The starting design is a 91-residue minibinder that rests its first and third helices against its target, Autophagy-related 8a, isoform B. Every structure and binding effect described here comes from computer prediction, not from measurement.

Target: MENRKVIVEKAPKARIGDLDKKKYLVPSDLTVGQFYFLIRKRIHLRPEDALFFFVNNVIPPTSATMGSLYQEHHEEDYFLYIAYSDENVYGMAKIN

Starting design: PPFEDLSPEERFRRVSASYEALWAEIESGRVDPAAKVAAYKEARREHRQFAAEAETDAERNYAEVLDGQRAYLDGLLRLRGYDAVLAEVEQ

Predicted complex (target, then binder):
Amino acid sequence: MENRKVIVEKAPKARIGDLDKKKYLVPSDLTVGQFYFLIRKRIHLRPEDALFFFVNNVIPPTSATMGSLYQEHHEEDYFLYIAYSDENVYGMAKIN
Amino acid sequence: PPFEDLSPEERFRRVSASYEALWAEIESGRVDPAAKVAAYKEARREHRQFAAEAETDAERNYAEVLDGQRAYLDGLLRLRGYDAVLAEVEQ
Repeated sequence: MENRKVIVEKAPKARIGDLDKKKYLVPSDLTVGQFYFLIRKRIHLRPEDALFFFVNNVIPPTSATMGSLYQEHHEEDYFLYIAYSDENVYGMAKIN
Repeated sequence: PPFEDLSPEERFRRVSASYEALWAEIESGRVDPAAKVAAYKEARREHRQFAAEAETDAERNYAEVLDGQRAYLDGLLRLRGYDAVLAEVEQ
């Protein structure tokens, strides 16, 4: 089983909890949706709290594998970068 | 097949699918969660065995995913007012 290096960071202006760990070694066959639950737990989200992932500013399909996402989008440093946010648009902040 | 005959990947898929099925039923609002106590206890038992036997980085990452899935299901039960069901599952 192959593992892939992933960095997970909060998106700009996101109003959501911080991660204590940003670097992950993830199995290639893990789906985006499954990885989603790992991150939800680590930032202590409640079931009603929204969470969105972004890869190159686009929300990946939850059925995609981390391996295919890595193959398509890893950077030259051999990390896949994923941003997370409470908003479904990258870099957007809620206006109060 | 018995859980102990499955590969680590097969074990992960089985437990993950069990959690997904359980929360889908609860989210639908069409199933009494009390009827699912035995299924939830079984999923948690297999989850604990998987986590206890995890030896590789991949297996530990799988165990973290399962932790997240269980936490989501527990949270959903609490949100929907099923604390008594969760207490029974903990027994």

From helix 1, Phe12 and Ser16 meet the target's Gln34, and Trp23 lies against its Phe37. Helix 3 runs from the target's Pro27, past Leu30 and Leu38, to Pro47, with the target's positively charged Lys41 and Arg42 alongside. Each design mutates the best binder so far, called the parent, and is compared with it.

## Design 1: position 12

Phe12 packs against the target's Leu30 and Gln34. Is the p.Phe12His variant predicted to be a stronger binder?

Result: No, it is predicted to be weaker. No reliable pose emerges, but the smaller, more polar histidine probably covers the leucine less well.

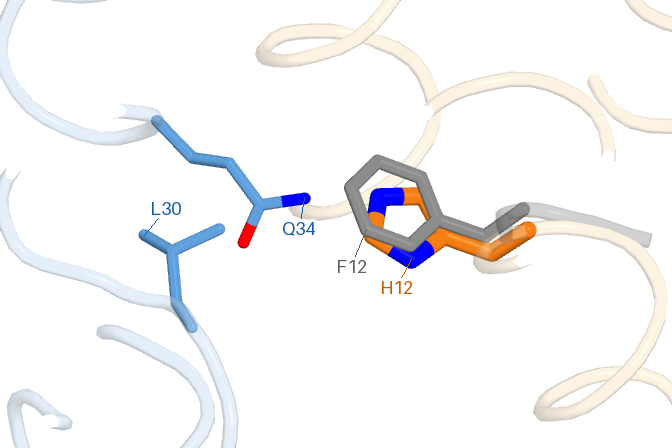
The p.Phe12His site beside Leu30 and Gln34, with the old side chain gray, the new one orange and target residues blue. Dashes in these pictures mark polar contacts in a single prediction; a bond that most other predictions lack is treated as absent in the text.

## Design 2: positions 62 and 72

Tyr62 touches the target's Met1, Pro27 and Leu30 and hydrogen-bonds to Asp29, while Tyr72 rests on its Phe37 and Pro47. Would dropping p.Tyr62Trp with p.Tyr72Phe from the panel mean missing a better candidate?

Result: No, drop it; predicted binding declines. The binder's placement is uncertain. Both hydroxyls disappear and position 62 grows bulkier, so either mutation could be responsible.

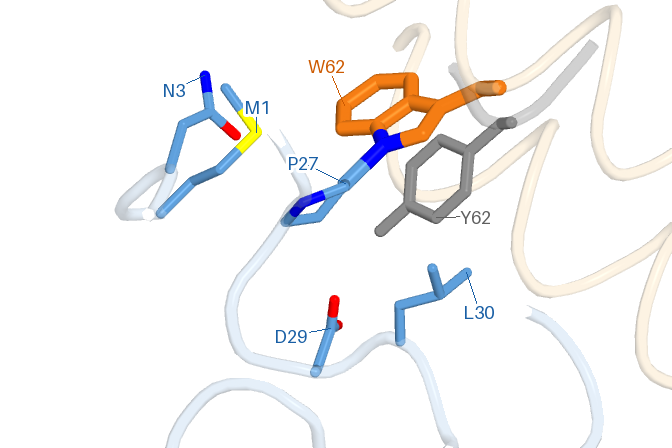
The p.Tyr62Trp site with target Met1, Asn3, Pro27, Asp29 and Leu30.

## Design 3: position 12

Consider again the ring lying on the target's Leu30 and Gln34. Does p.Phe12Ile raise, lower or preserve predicted binding?

Result: It lowers it, and the model finds no dependable pose. With both histidine and isoleucine falling short, the site seems to prefer a side chain that is both flat and nonpolar.

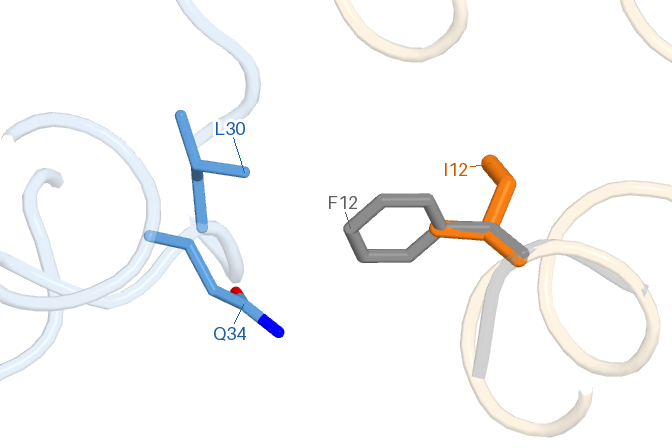
The p.Phe12Ile variant laid onto the parent's pose, with target Leu30 and Gln34.

## Design 4: positions 72 and 75

Tyr72 contacts the target's Phe37 and Pro47, and Gly75 just grazes that proline. Do p.Tyr72Phe and p.Gly75Tyr make a stronger binder in the model?

Result: No, a weaker one is predicted, with no clear placement. A large ring may not fit where glycine sits, though the lost hydroxyl could also matter.

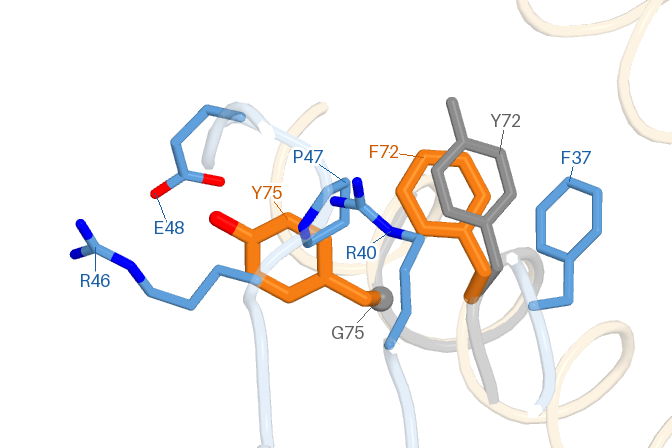
Mutations p.Tyr72Phe and p.Gly75Tyr laid onto the parent's pose, with target Phe37, Arg40, Arg46, Pro47 and Glu48.

## Design 5: positions 65 and 76

Val65 nestles among the target's Leu30, Gln34 and Leu38, while Leu76 only brushes its Pro47. Would we lose a better candidate by skipping p.Val65Phe with p.Leu76Arg?

Result: No; computed binding declines. There is no trustworthy pose to inspect. Phenylalanine plausibly overfills the valine's space, but the arginine's effect cannot be separated out.

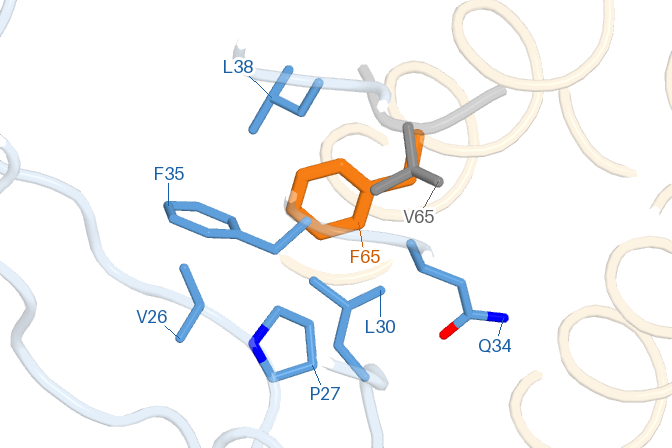
The p.Val65Phe site with target Val26, Pro27, Leu30, Gln34, Phe35 and Leu38.

## Design 6: positions 61 and 71

Asn61 hydrogen-bonds to the backbone of the target's Leu25 and touches its Pro27; Ala71 has no steady partner. Do p.Asn61Ile and p.Ala71Glu together raise, lower or preserve predicted binding?

Result: They raise it greatly, and this design becomes the parent. Ile61 gives up the hydrogen bond and packs against the target's Pro27 and Leu38, while Glu71 lies along its Lys41 and forms a salt bridge. Added nonpolar contact and charge pairing may both help, but neither mutation is tested alone.

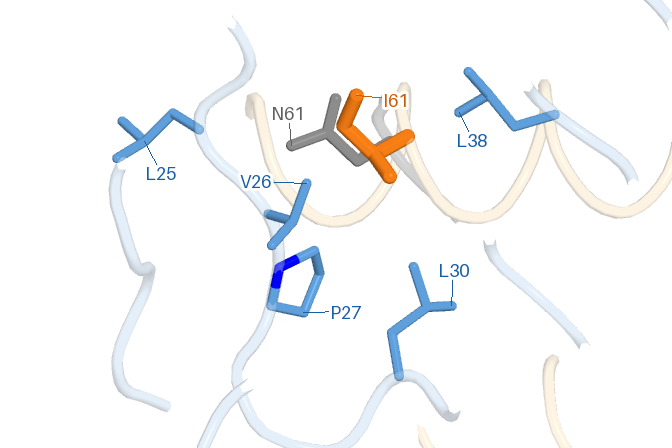
The p.Asn61Ile site with target Leu25, Val26, Pro27, Leu30 and Leu38.

## Design 7: positions 68 and 72

Gly68 lightly touches the target's Phe37 and Lys41, and Tyr72 leans on its Phe37 and Pro47. Is p.Gly68Trp with p.Tyr72Phe expected to bind more strongly?

Result: No, predicted binding is far weaker, and no convincing pose remains. Glycine probably lets helix 3 approach more closely than tryptophan allows, although this pair does not isolate the cause.

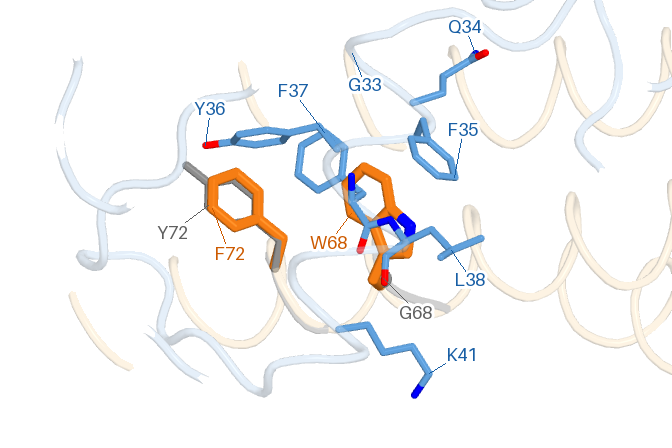
Mutations p.Gly68Trp and p.Tyr72Phe laid onto the parent's pose, with target Gly33 through Leu38 and Lys41.

## Design 8: positions 64 and 72

Glu64 lies against the target's Leu38 and Lys41 and forms a salt bridge with Arg42; Tyr72 covers its Phe37 and Pro47. Would discarding p.Glu64Ile with p.Tyr72Lys cost us a better candidate?

Result: No, discard it; predicted binding falls sharply. The pose is unresolved, but removing an acid and trading a ring for a positive charge probably both suit this basic surface poorly.

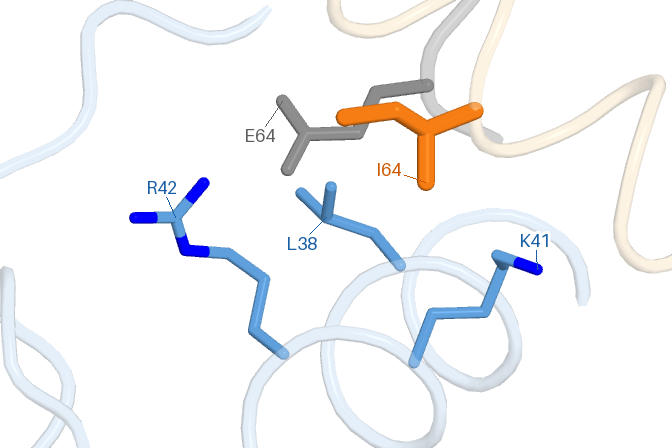
The p.Glu64Ile site with target Leu38, Lys41 and Arg42.

## Design 9: positions 15 and 16

Val15 makes no lasting target contact, whereas Ser16 hydrogen-bonds to the target's Gln34. Does computed binding rise, fall or hold with p.Val15Ile and p.Ser16Ala?

Result: It falls. Ile15 still has no steady partner, and Ala16 hardly reaches the glutamine. The lost hydrogen bond is the likeliest reason, though an effect of Ile15 within the binder remains possible.

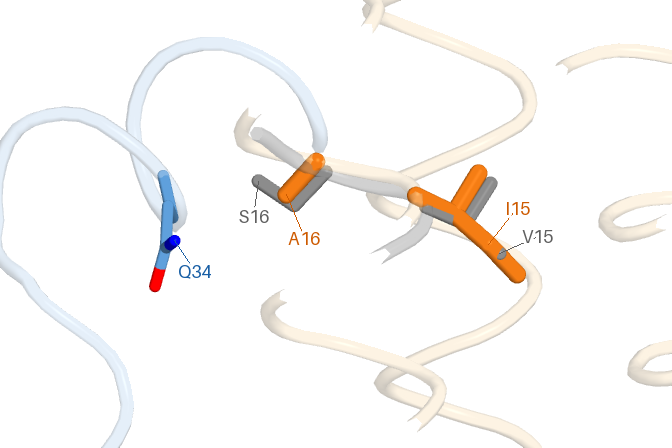
The p.Ser16Ala and p.Val15Ile sites with target Gln34.

## Design 10: positions 62 and 75

In this parent, Tyr62 sits on the target's Pro27 and Leu30 and hydrogen-bonds to Asp29; Gly75 skims its Pro47. Do p.Tyr62Ile and p.Gly75Pro give a stronger predicted binder?

Result: No, a much weaker one. Ile62 touches the target's Met1 and Pro27 but loses Leu30 and Asp29, while Pro75 still only skims Pro47. The binder's Trp23, Ile61 and Val65 lose the target's Phe37, Pro27 and Leu38 respectively, and its Glu9 nears the like-charged Asp29. The whole interface seems to shift, through the missing ring, a proline-distorted helix or both.

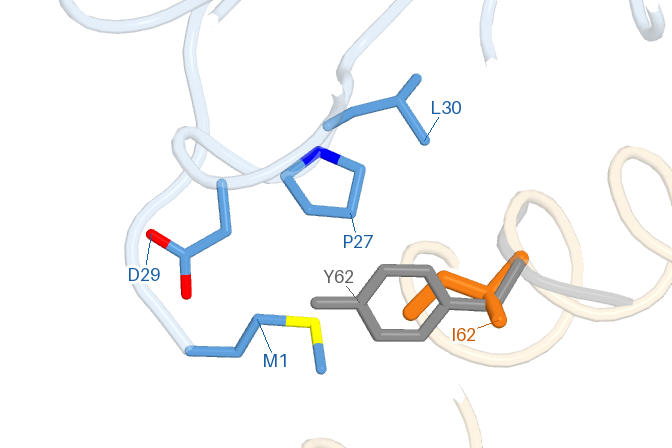
The p.Tyr62Ile site with target Met1, Pro27, Asp29 and Leu30.

## Design 11: position 76

Leu76 makes only glancing contact with the target's Pro47. Would leaving out p.Leu76Pro mean overlooking an improvement?

Result: No; modelled binding declines. Pro76 does settle against the target's Pro47, but the binder's Trp23 loses its contact with Phe37. Proline lacks the backbone hydrogen a helix relies on, so it may distort helix 3.

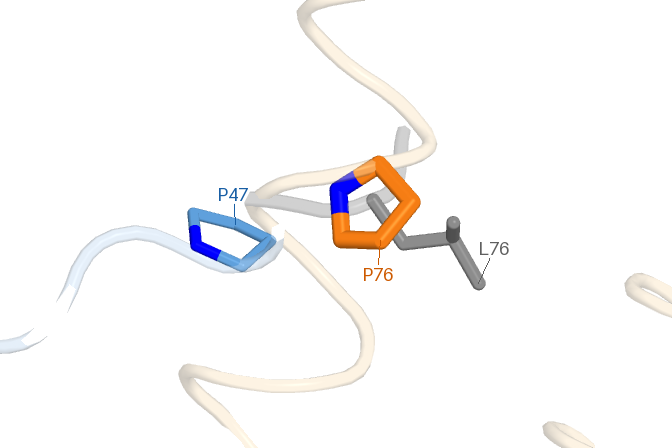
The p.Leu76Pro site with target Pro47.

## Design 12: positions 61 and 64

Ile61 contacts the target's Pro27 and Leu38; Glu64 touches its Leu38 and Lys41 and pairs with Arg42. Do p.Ile61Lys and p.Glu64Ser raise, lower or preserve predicted binding?

Result: They lower it greatly, leaving no reliable pose. A charge on a nonpolar patch and a missing salt bridge are both plausible causes.

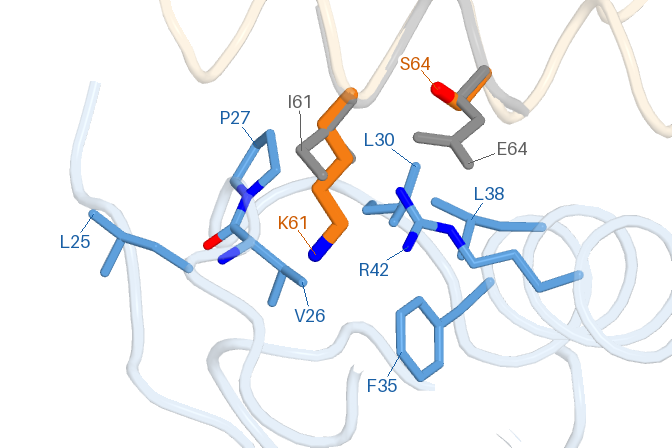
Mutations p.Ile61Lys and p.Glu64Ser laid onto the parent's pose, with target residues including Pro27, Leu30, Leu38 and Arg42.

## Design 13: position 9

Glu9 rests against the target's Met1. Is the p.Glu9Thr variant predicted to bind more strongly?

Result: No, it is expected to bind about as well, and the parent stays. Thr9 only grazes the target's Met1 and Asp29, which suggests that the original contact contributes little.

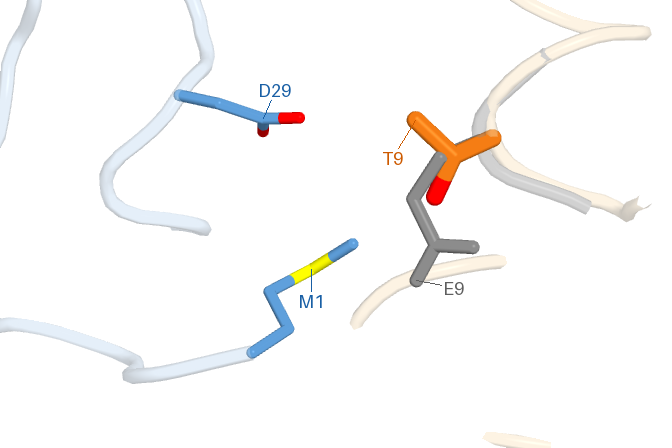
The p.Glu9Thr site with target Met1 and Asp29.

## Design 14: position 23

Trp23 lies against the target's Phe37. Would dropping p.Trp23Ile mean missing a better candidate?

Result: Yes, keep it; it is predicted to bind better and becomes the parent. Ile23 retains the contact, while the binder's Tyr62 and Tyr72 gain packing against the target's Asp29 and Arg40 respectively. The smaller side chain may let the binder settle more snugly.

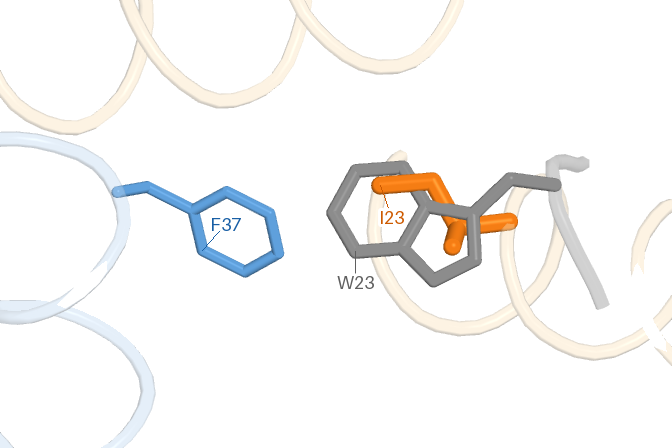
The p.Trp23Ile site with target Phe37.

## Design 15: position 68

Gly68 sits just within reach of the target's Phe37 and Lys41. Does p.Gly68Trp alone raise, lower or preserve computed binding?

Result: It lowers it sharply, with no clear pose. Tyr72 is intact this time, so tryptophan suffices for the loss. The glycine's sparse contact probably reflects a tight fit with no room to fill.

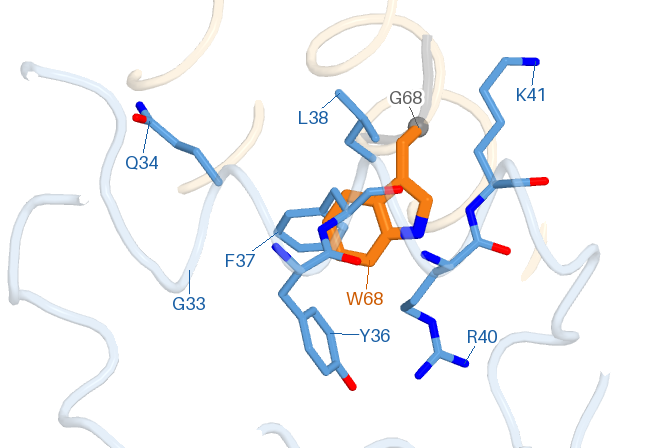
The p.Gly68Trp variant laid onto the parent's pose, with target residues including Gln34, Phe37, Leu38 and Lys41.

## Design 16: position 65

Val65 fits between the target's Leu30, Gln34 and Leu38. Is p.Val65Tyr a stronger binder in the model?

Result: No, it is predicted to be far weaker and cannot be placed reliably. As with the earlier phenylalanine, an aromatic ring is probably too large here.

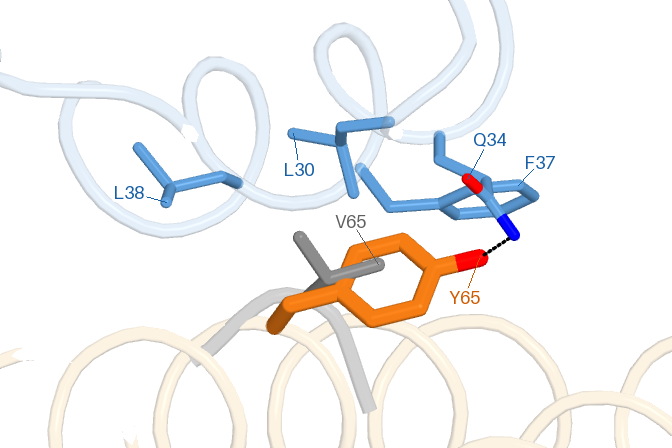
The p.Val65Tyr site with target Leu30, Gln34, Phe37 and Leu38.

## What the target wants

The best design carries p.Trp23Ile, p.Asn61Ile and p.Ala71Glu. It has a confidently modelled interface and is predicted to bind far better than the start.

Final design: PPFEDLSPEERFRRVSASYEALIAEIESGRVDPAAKVAAYKEARREHRQFAAEAETDAERIYAEVLDGQREYLDGLLRLRGYDAVLAEVEQ

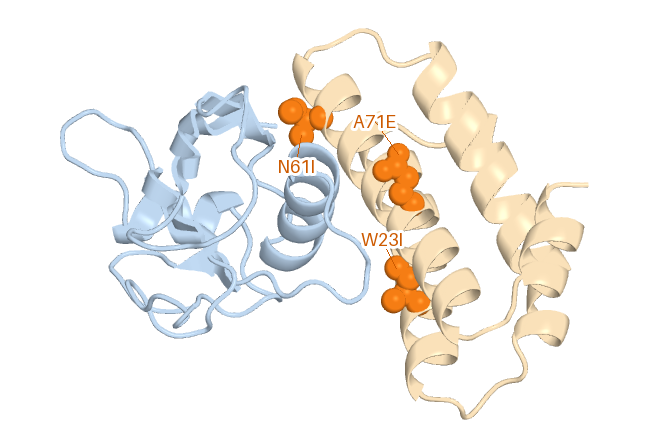
The final complex, with the target pale blue, the binder pale orange and side chains that differ from the start as orange spheres.

The predictions favor compact nonpolar side chains on the target's hydrophobic surface: Ile61 on its Pro27 and Leu38, Val65 between its Leu30 and Leu38, and Ile23 on its Phe37. Around these, they favor keeping the binder's aromatic Phe12, Tyr62 and Tyr72, the hydroxyl of Ser16 and the tiny Gly68. Acids at binder positions 64 and 71 complement the target's Arg42 and Lys41. The evidence is most direct at positions 12, 23, 65 and 68, since the others here change only in pairs.

The predictions disfavor bulky rings at 65 and 68, proline within helix 3, and designs that trade nonpolar contacts for positive charge beside this already basic surface.